Client: A phenylalanine on one of the target's strands stands out at this site, with a largely hydrophobic helical stretch nearby. The target is a PAS domain-containing protein from Rhodospirillales: MVHISTIGQKLYSNYMIDSSLDWLPDGATFPVARQEGDIALCRSPVCLELVRYWQGLAARSGGRPEWGQVRLIDLYKIATFLAVKDVIDDGTDFRNRFWGTGLTDALGFEGTNKRISAYEPASMRDAVHQRYTRIARTGLPEMLRGYIASMPGHEHVPFELVHLPLWGEGEGVRQIISAYQFGFVAEADED

My starting design is a 65-residue minibinder: MSEEVLEEFVKYFRKLVKAFRGEQPPSRKAPKKLIELVKKYGITKEEPEYVKDNFEELDEKYEGR

Predicted starting complex, target first:
Amino acid sequence: MVHISTIGQKLYSNYMIDSSLDWLPDGATFPVARQEGDIALCRSPVCLELVRYWQGLAARSGGRPEWGQVRLIDLYKIATFLAVKDVIDDGTDFRNRFWGTGLTDALGFEGTNKRISAYEPASMRDAVHQRYTRIARTGLPEMLRGYIASMPGHEHVPFELVHLPLWGEGEGVRQIISAYQFGFVAEADED
Amino acid sequence: MSEEVLEEFVKYFRKLVKAFRGEQPPSRKAPKKLIELVKKYGITKEEPEYVKDNFEELDEKYEGR
């Protein structure tokens, strides 16, 4: 069992809005997934709030909620921890339309308008791209848990994350809305 | 909700809407201020629904204030 350090959710506060700034260096600054699964496994309050909202929309839309049904007034309380990606290039890439400031603080980069294809390092980029491509293709929500490594060898912030698809005018998934809860460790079921 | 509180709510909600549209980076203040306004002034669930339903009108009314 990896010992969890709880030295604060704001250790990674680094807001980078200058377009001349490079992406974060190679290494452990992106989330590392440890568990993936159905959103029924979601436990964190922030992620559950988004899941329940999405499920309410899905119930009124035949299981395929649309981006146009999302009302920001319903979500402003958790907006700091939301991300929204547009599906672009016929489903081959994804761009952050919205990147909550809590994500910037926790992950150490400002993701607004960045594309997954530009993420570094390549192994993280490929893993994230594969996950988003799968969600866009299948239309199935996903839950993840893992840790963030933002400084070499020193600190790891646990997280829970959900990705929820939203359909657009052309019958395909056109956005993926996500919520993160940092500092969350679900009580493990004994295996 | 008083006119002053409503105007302030719309001001911060506009910032969040613009960020959600990708027109500007997200404001660090806006989500916190919206939550603070609801808590401090006891704004009911219906008042955020009123803003949601009337946002374009309210946005024009309070623009530049």

Consultant: That phenylalanine is Phe98. Every mutation is in the binder, and any residue numbered above 65 belongs to the target. All structures and binding effects here are computed, not measured. We compare each variant with the template, the best design so far.

Client: Assume Pro26Ala is introduced. Is binding predicted to drop?

Consultant: No, it's predicted to rise sharply, and this becomes the template. Proline and alanine both touch the target's Phe98 from a binder loop, so the contacts don't explain the gain. Removing proline's ring may let the loop settle more comfortably.

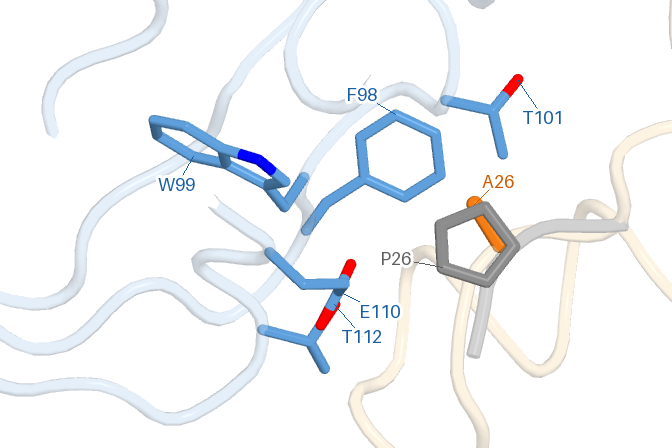
Pro26Ala near Phe98, Trp99 and Thr101, with the old side chain gray, the new one orange and target residues blue. These views use one predicted model apiece and draw its polar contacts as dashes; the description keeps to bonds found in a majority of the models.

Client: Should Phe20Leu be avoided?

Consultant: On this template, yes: predicted binding falls steeply. From helix 1, Phe20 nestles among the target's Trp67, Leu72, Val84 and Phe98. Leucine may fill that space less well, but the variant has no reliable docked structure to confirm it.

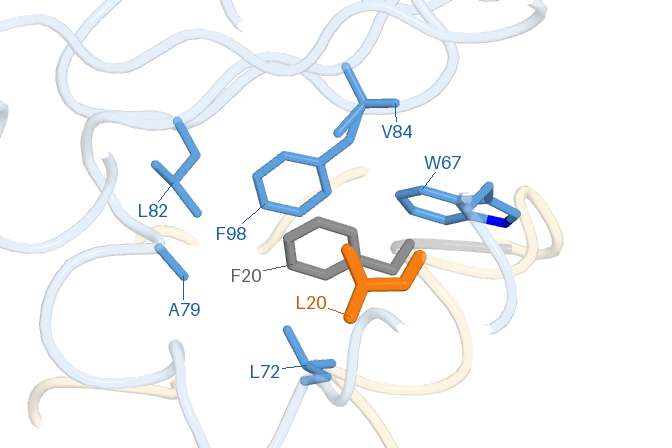
Phe20Leu laid onto the earlier design's pose, near target Trp67, Leu72, Val84 and Phe98.

Client: Is the interaction likely to be reinforced by Phe20Lys?

Consultant: No, it's likely to be badly undermined, and the binder's placement is again uncertain. Lysine would bring a charge into hydrophobic surroundings, which is probably costly.

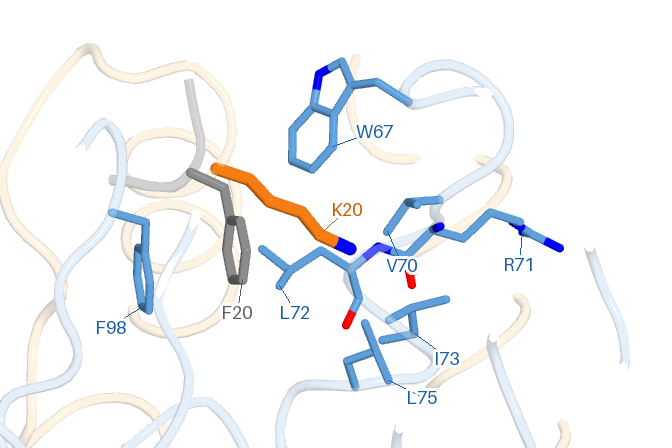
Phe20Lys laid onto the earlier design's pose, near target Trp67, Leu72 and Phe98.

Client: Suppose we make Ile35Ser. Does predicted binding fall?

Consultant: No, it stays about level, so we keep the template. Ile35, in helix 2, rests against the target's Tyr76 and Lys77, which serine only grazes. Elsewhere, the binder's Glu49 gains a salt bridge to Arg71 while Lys52 loses one to Asp74. Bulk at position 35 seems dispensable.

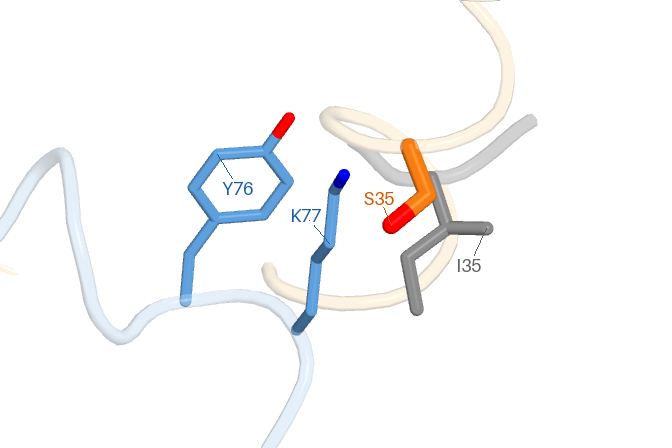
Ile35Ser beside target Tyr76 and Lys77.

Client: Should I steer clear of Arg28His?

Consultant: Yes, binding is predicted to be far weaker, with no dependable pose. Arg28 reaches from the loop to touch the target's Thr101 and form a salt bridge with Asp105. Histidine is shorter and mostly uncharged, so it probably cannot replace that pairing.

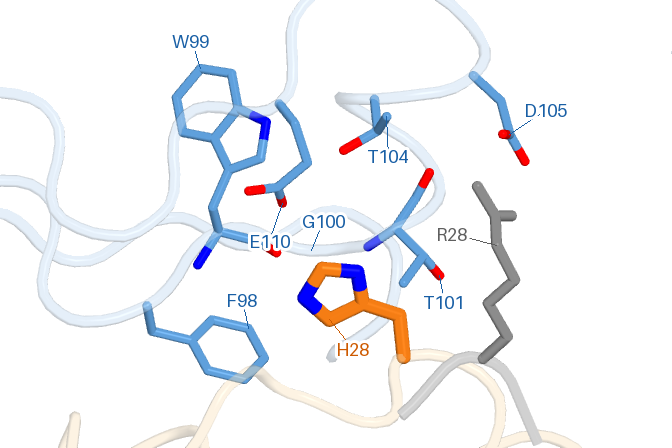
Arg28His laid onto the earlier design's pose, near target Thr101 and Asp105.

Client: Is Pro48Leu likely to strengthen the interaction?

Consultant: Yes, it's predicted to, and it joins Ala26 in the template. In helix 3, proline only brushes the target's Ile73, whereas leucine sits against it, plausibly burying more hydrophobic surface. The binder's Glu49 also gains a salt bridge to Arg71, and Lys52 loses its bridge to Asp74.

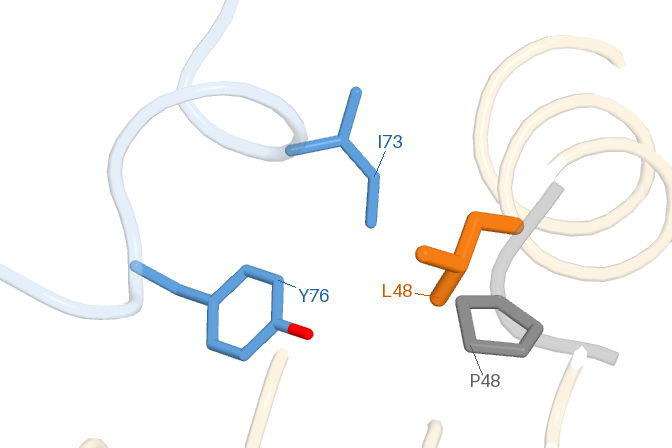
Pro48Leu beside target Ile73 and Tyr76.

Client: Assume Ala19Leu goes in. Is binding expected to drop?

Consultant: Yes, it's expected to drop a long way. Ala19, in helix 1, lies against the target's Phe98. The variant can't be placed with confidence, but I suspect there is too little room for leucine.

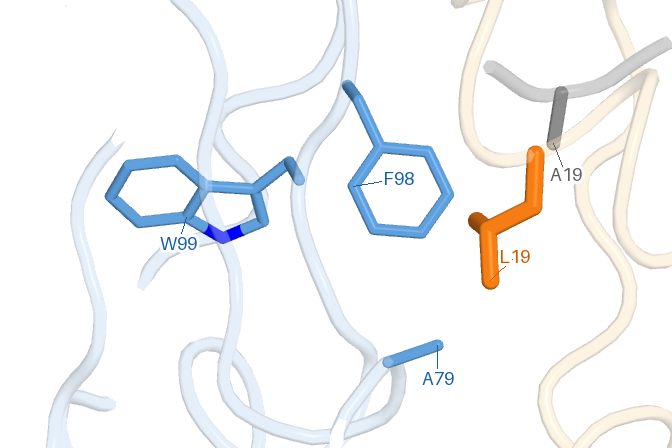
Ala19Leu laid onto the earlier design's pose, near target Ala79, Phe98 and Trp99.

Client: Is Phe9Met one to avoid?

Consultant: Yes, modelled binding is much weaker, and no convincing complex emerges. Phe9, in helix 1, touches the target's Ile73. Methionine is hydrophobic too, so the ring's shape may matter, either against the target or within the binder's own fold.

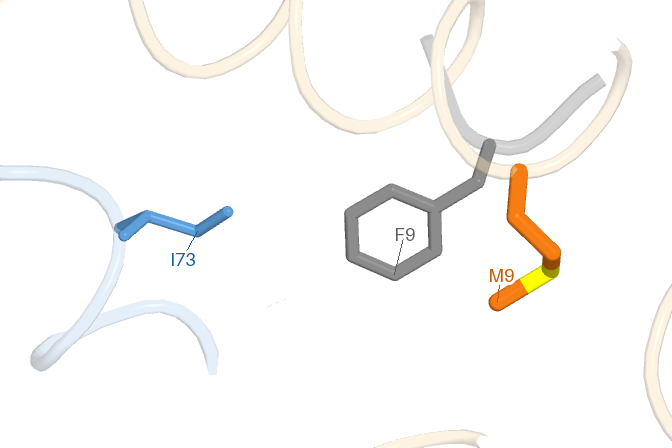
Phe9Met beside target Ile73.

Client: Would Lys52Gln be likely to reinforce the interaction?

Consultant: Yes, it's predicted to, so Gln52 enters the template. Lys52, in helix 3, holds a positive charge close to the target's Arg71. Glutamine keeps the contacts with Arg71 and Ile73 and adds a hydrogen bond to Ile73's backbone, although the binder's Arg21 loses a backbone hydrogen bond to Arg97. Relief of charge repulsion is a plausible cause.

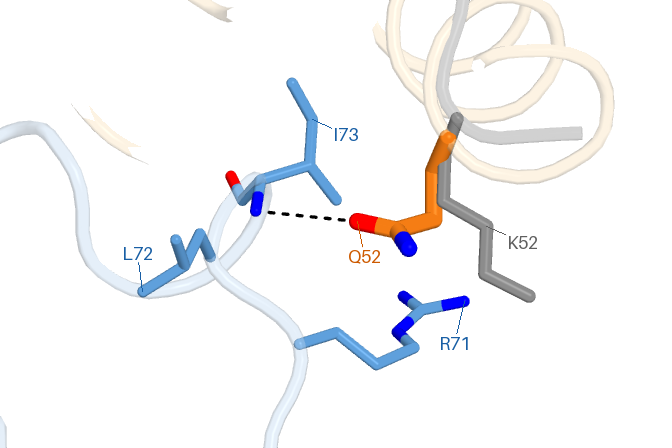
Lys52Gln beside target Arg71, Leu72 and Ile73.

Client: If I introduce Leu34Val, is binding predicted to drop?

Consultant: No, it's predicted to hold steady, and the template stands. Either side chain meets the target's Tyr76 from helix 2. Other shifts may offset each other: the binder's Val38 reaches Tyr76 and Arg21 regains its bond, while Phe9's contact and Gln52's hydrogen bond with Ile73 disappear.

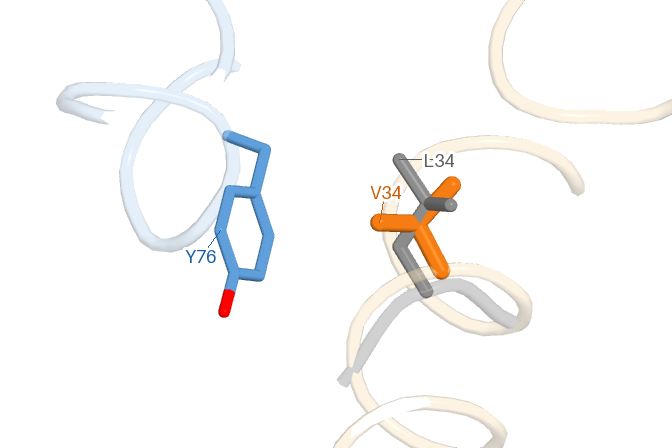
Leu34Val beside target Tyr76.

Client: Should Phe13Thr be avoided?

Consultant: Yes, predicted binding drops. Phe13, in helix 1, covers the target's Leu72 and Ile73, while threonine makes no lasting contact. It is probably too short and polar for that patch.

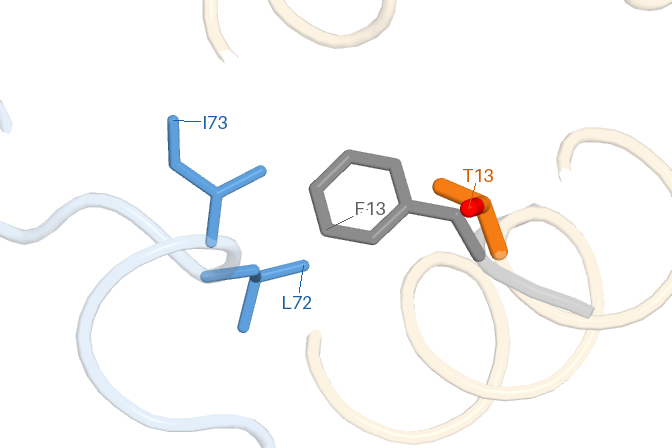
Phe13Thr beside target Leu72 and Ile73.

Client: Is the interaction likely to be reinforced by Gln52Asp?

Consultant: No, it's likely left as is, and we keep glutamine. Aspartate still touches the target's Ile73 but trades the backbone hydrogen bond for a salt bridge with Arg71. The binder's Leu16 also loses Leu72, and Phe20 swaps Trp67 for Ala79. Since glutamine and aspartate fare alike, shedding lysine's charge may be what counts.

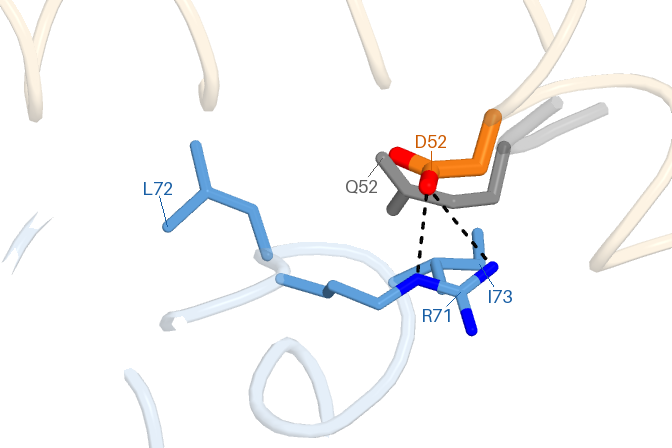
Gln52Asp beside target Arg71, Leu72 and Ile73.

Client: Assume Phe20Leu is made on the present template. Is binding predicted to drop?

Consultant: No, this time it's predicted to stay level, so Phe20 stays. Leucine keeps the target's Leu72 and Phe98, gives up Trp67 and Val84, and gains Leu75 and a backbone hydrogen bond to Arg97. The template now carries Pro48Leu/Lys52Gln, which together may anchor the binder enough to tolerate a smaller side chain. The earlier loss evidently depends on context.

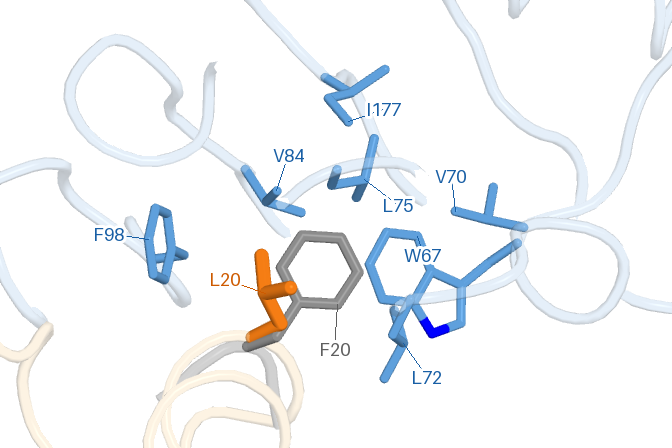
Phe20Leu near target Trp67, Leu72, Leu75, Val84 and Phe98.

Client: Should I avoid Ile35Val?

Consultant: Not necessarily; it's predicted to be neutral, leaving the template unchanged. Valine retains isoleucine's contacts with the target's Tyr76 and Lys77. As serine also suggests, this position asks little of its side chain.

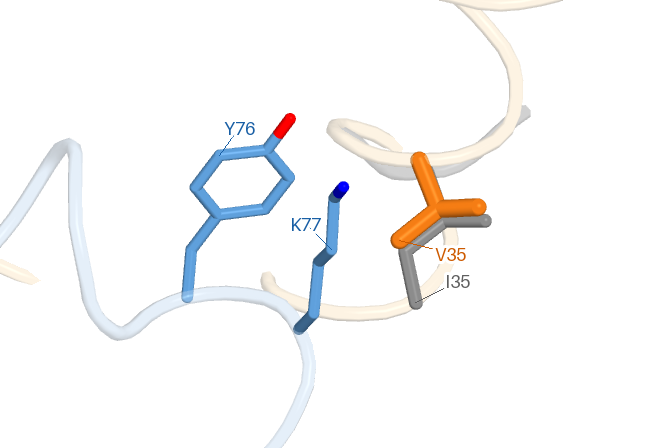
Ile35Val beside target Tyr76 and Lys77.

Client: Is Glu49Leu likely to strengthen the interaction?

Consultant: No, predicted binding is about the same, so we don't adopt it. Glu49, in helix 3, pairs with the target's Arg71 but sits near the like-charged Asp74. Leucine drops both the attraction and the repulsion and touches Ile73, which the binder's Phe9 no longer does. These changes may roughly cancel.

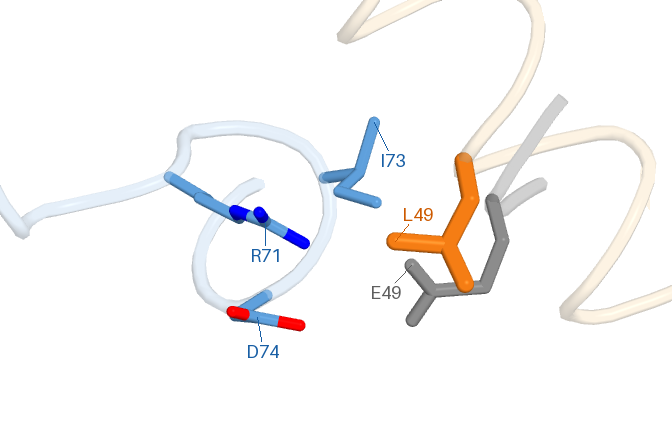
Glu49Leu near target Arg71, Ile73 and Asp74.

Client: Suppose we make Phe13Asn. Is binding expected to fall?

Consultant: Yes, it's expected to fall, and Phe13 stays. Like threonine, asparagine keeps no steady hold on the target's Leu72 or Ile73. The binder's Gln52 also loses its hydrogen bond, though Arg21 regains its own. Both replacements suggest that this patch needs a large hydrophobic partner.

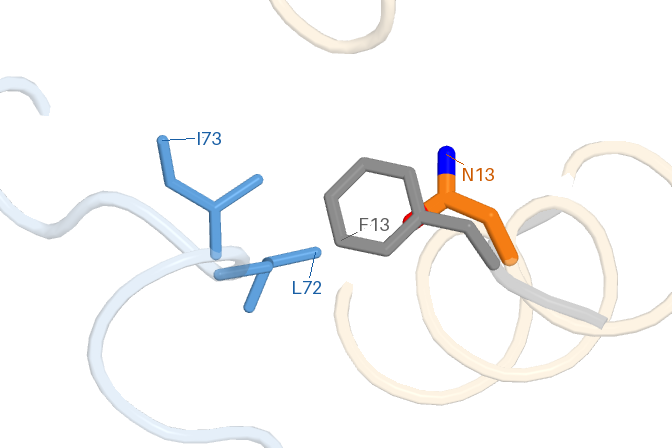
Phe13Asn beside target Leu72 and Ile73.

Client: Which design comes out best overall?

Consultant: The one carrying Pro26Ala/Pro48Leu/Lys52Gln, which is predicted to bind far better than the starting design and has a confidently modelled interface: MSEEVLEEFVKYFRKLVKAFRGEQPASRKAPKKLIELVKKYGITKEELEYVQDNFEELDEKYEGR

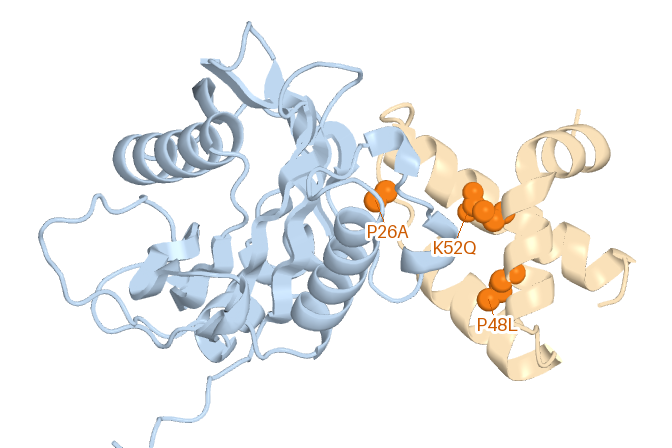
The whole final complex, with the target pale blue, the binder pale orange and side chains that differ from the start as orange spheres.

Client: So what does this target want from a binder?

Consultant: The predictions favor hydrophobic cover over the target's Leu72, Ile73 and Phe98. On the binder, that means phenylalanines at 9 and 13, leucine at 48, and a large hydrophobic residue at 20, where phenylalanine is the safer choice and leucine depends on the background. Leu16 and Val17 also line this surface, but no variant tests them.

Against Phe98, they favor alanine over leucine at 19 and over proline at 26. For polar contacts, they favor Arg28 paired with the target's Asp105, and glutamine or aspartate at 52, beside Arg71. Positions 34, 35 and 49 tolerate the replacements tried.

The changes to avoid, on these predictions, are lysine at 20 or 52, a small polar residue at 13, extra bulk at 19, methionine at 9 and histidine at 28.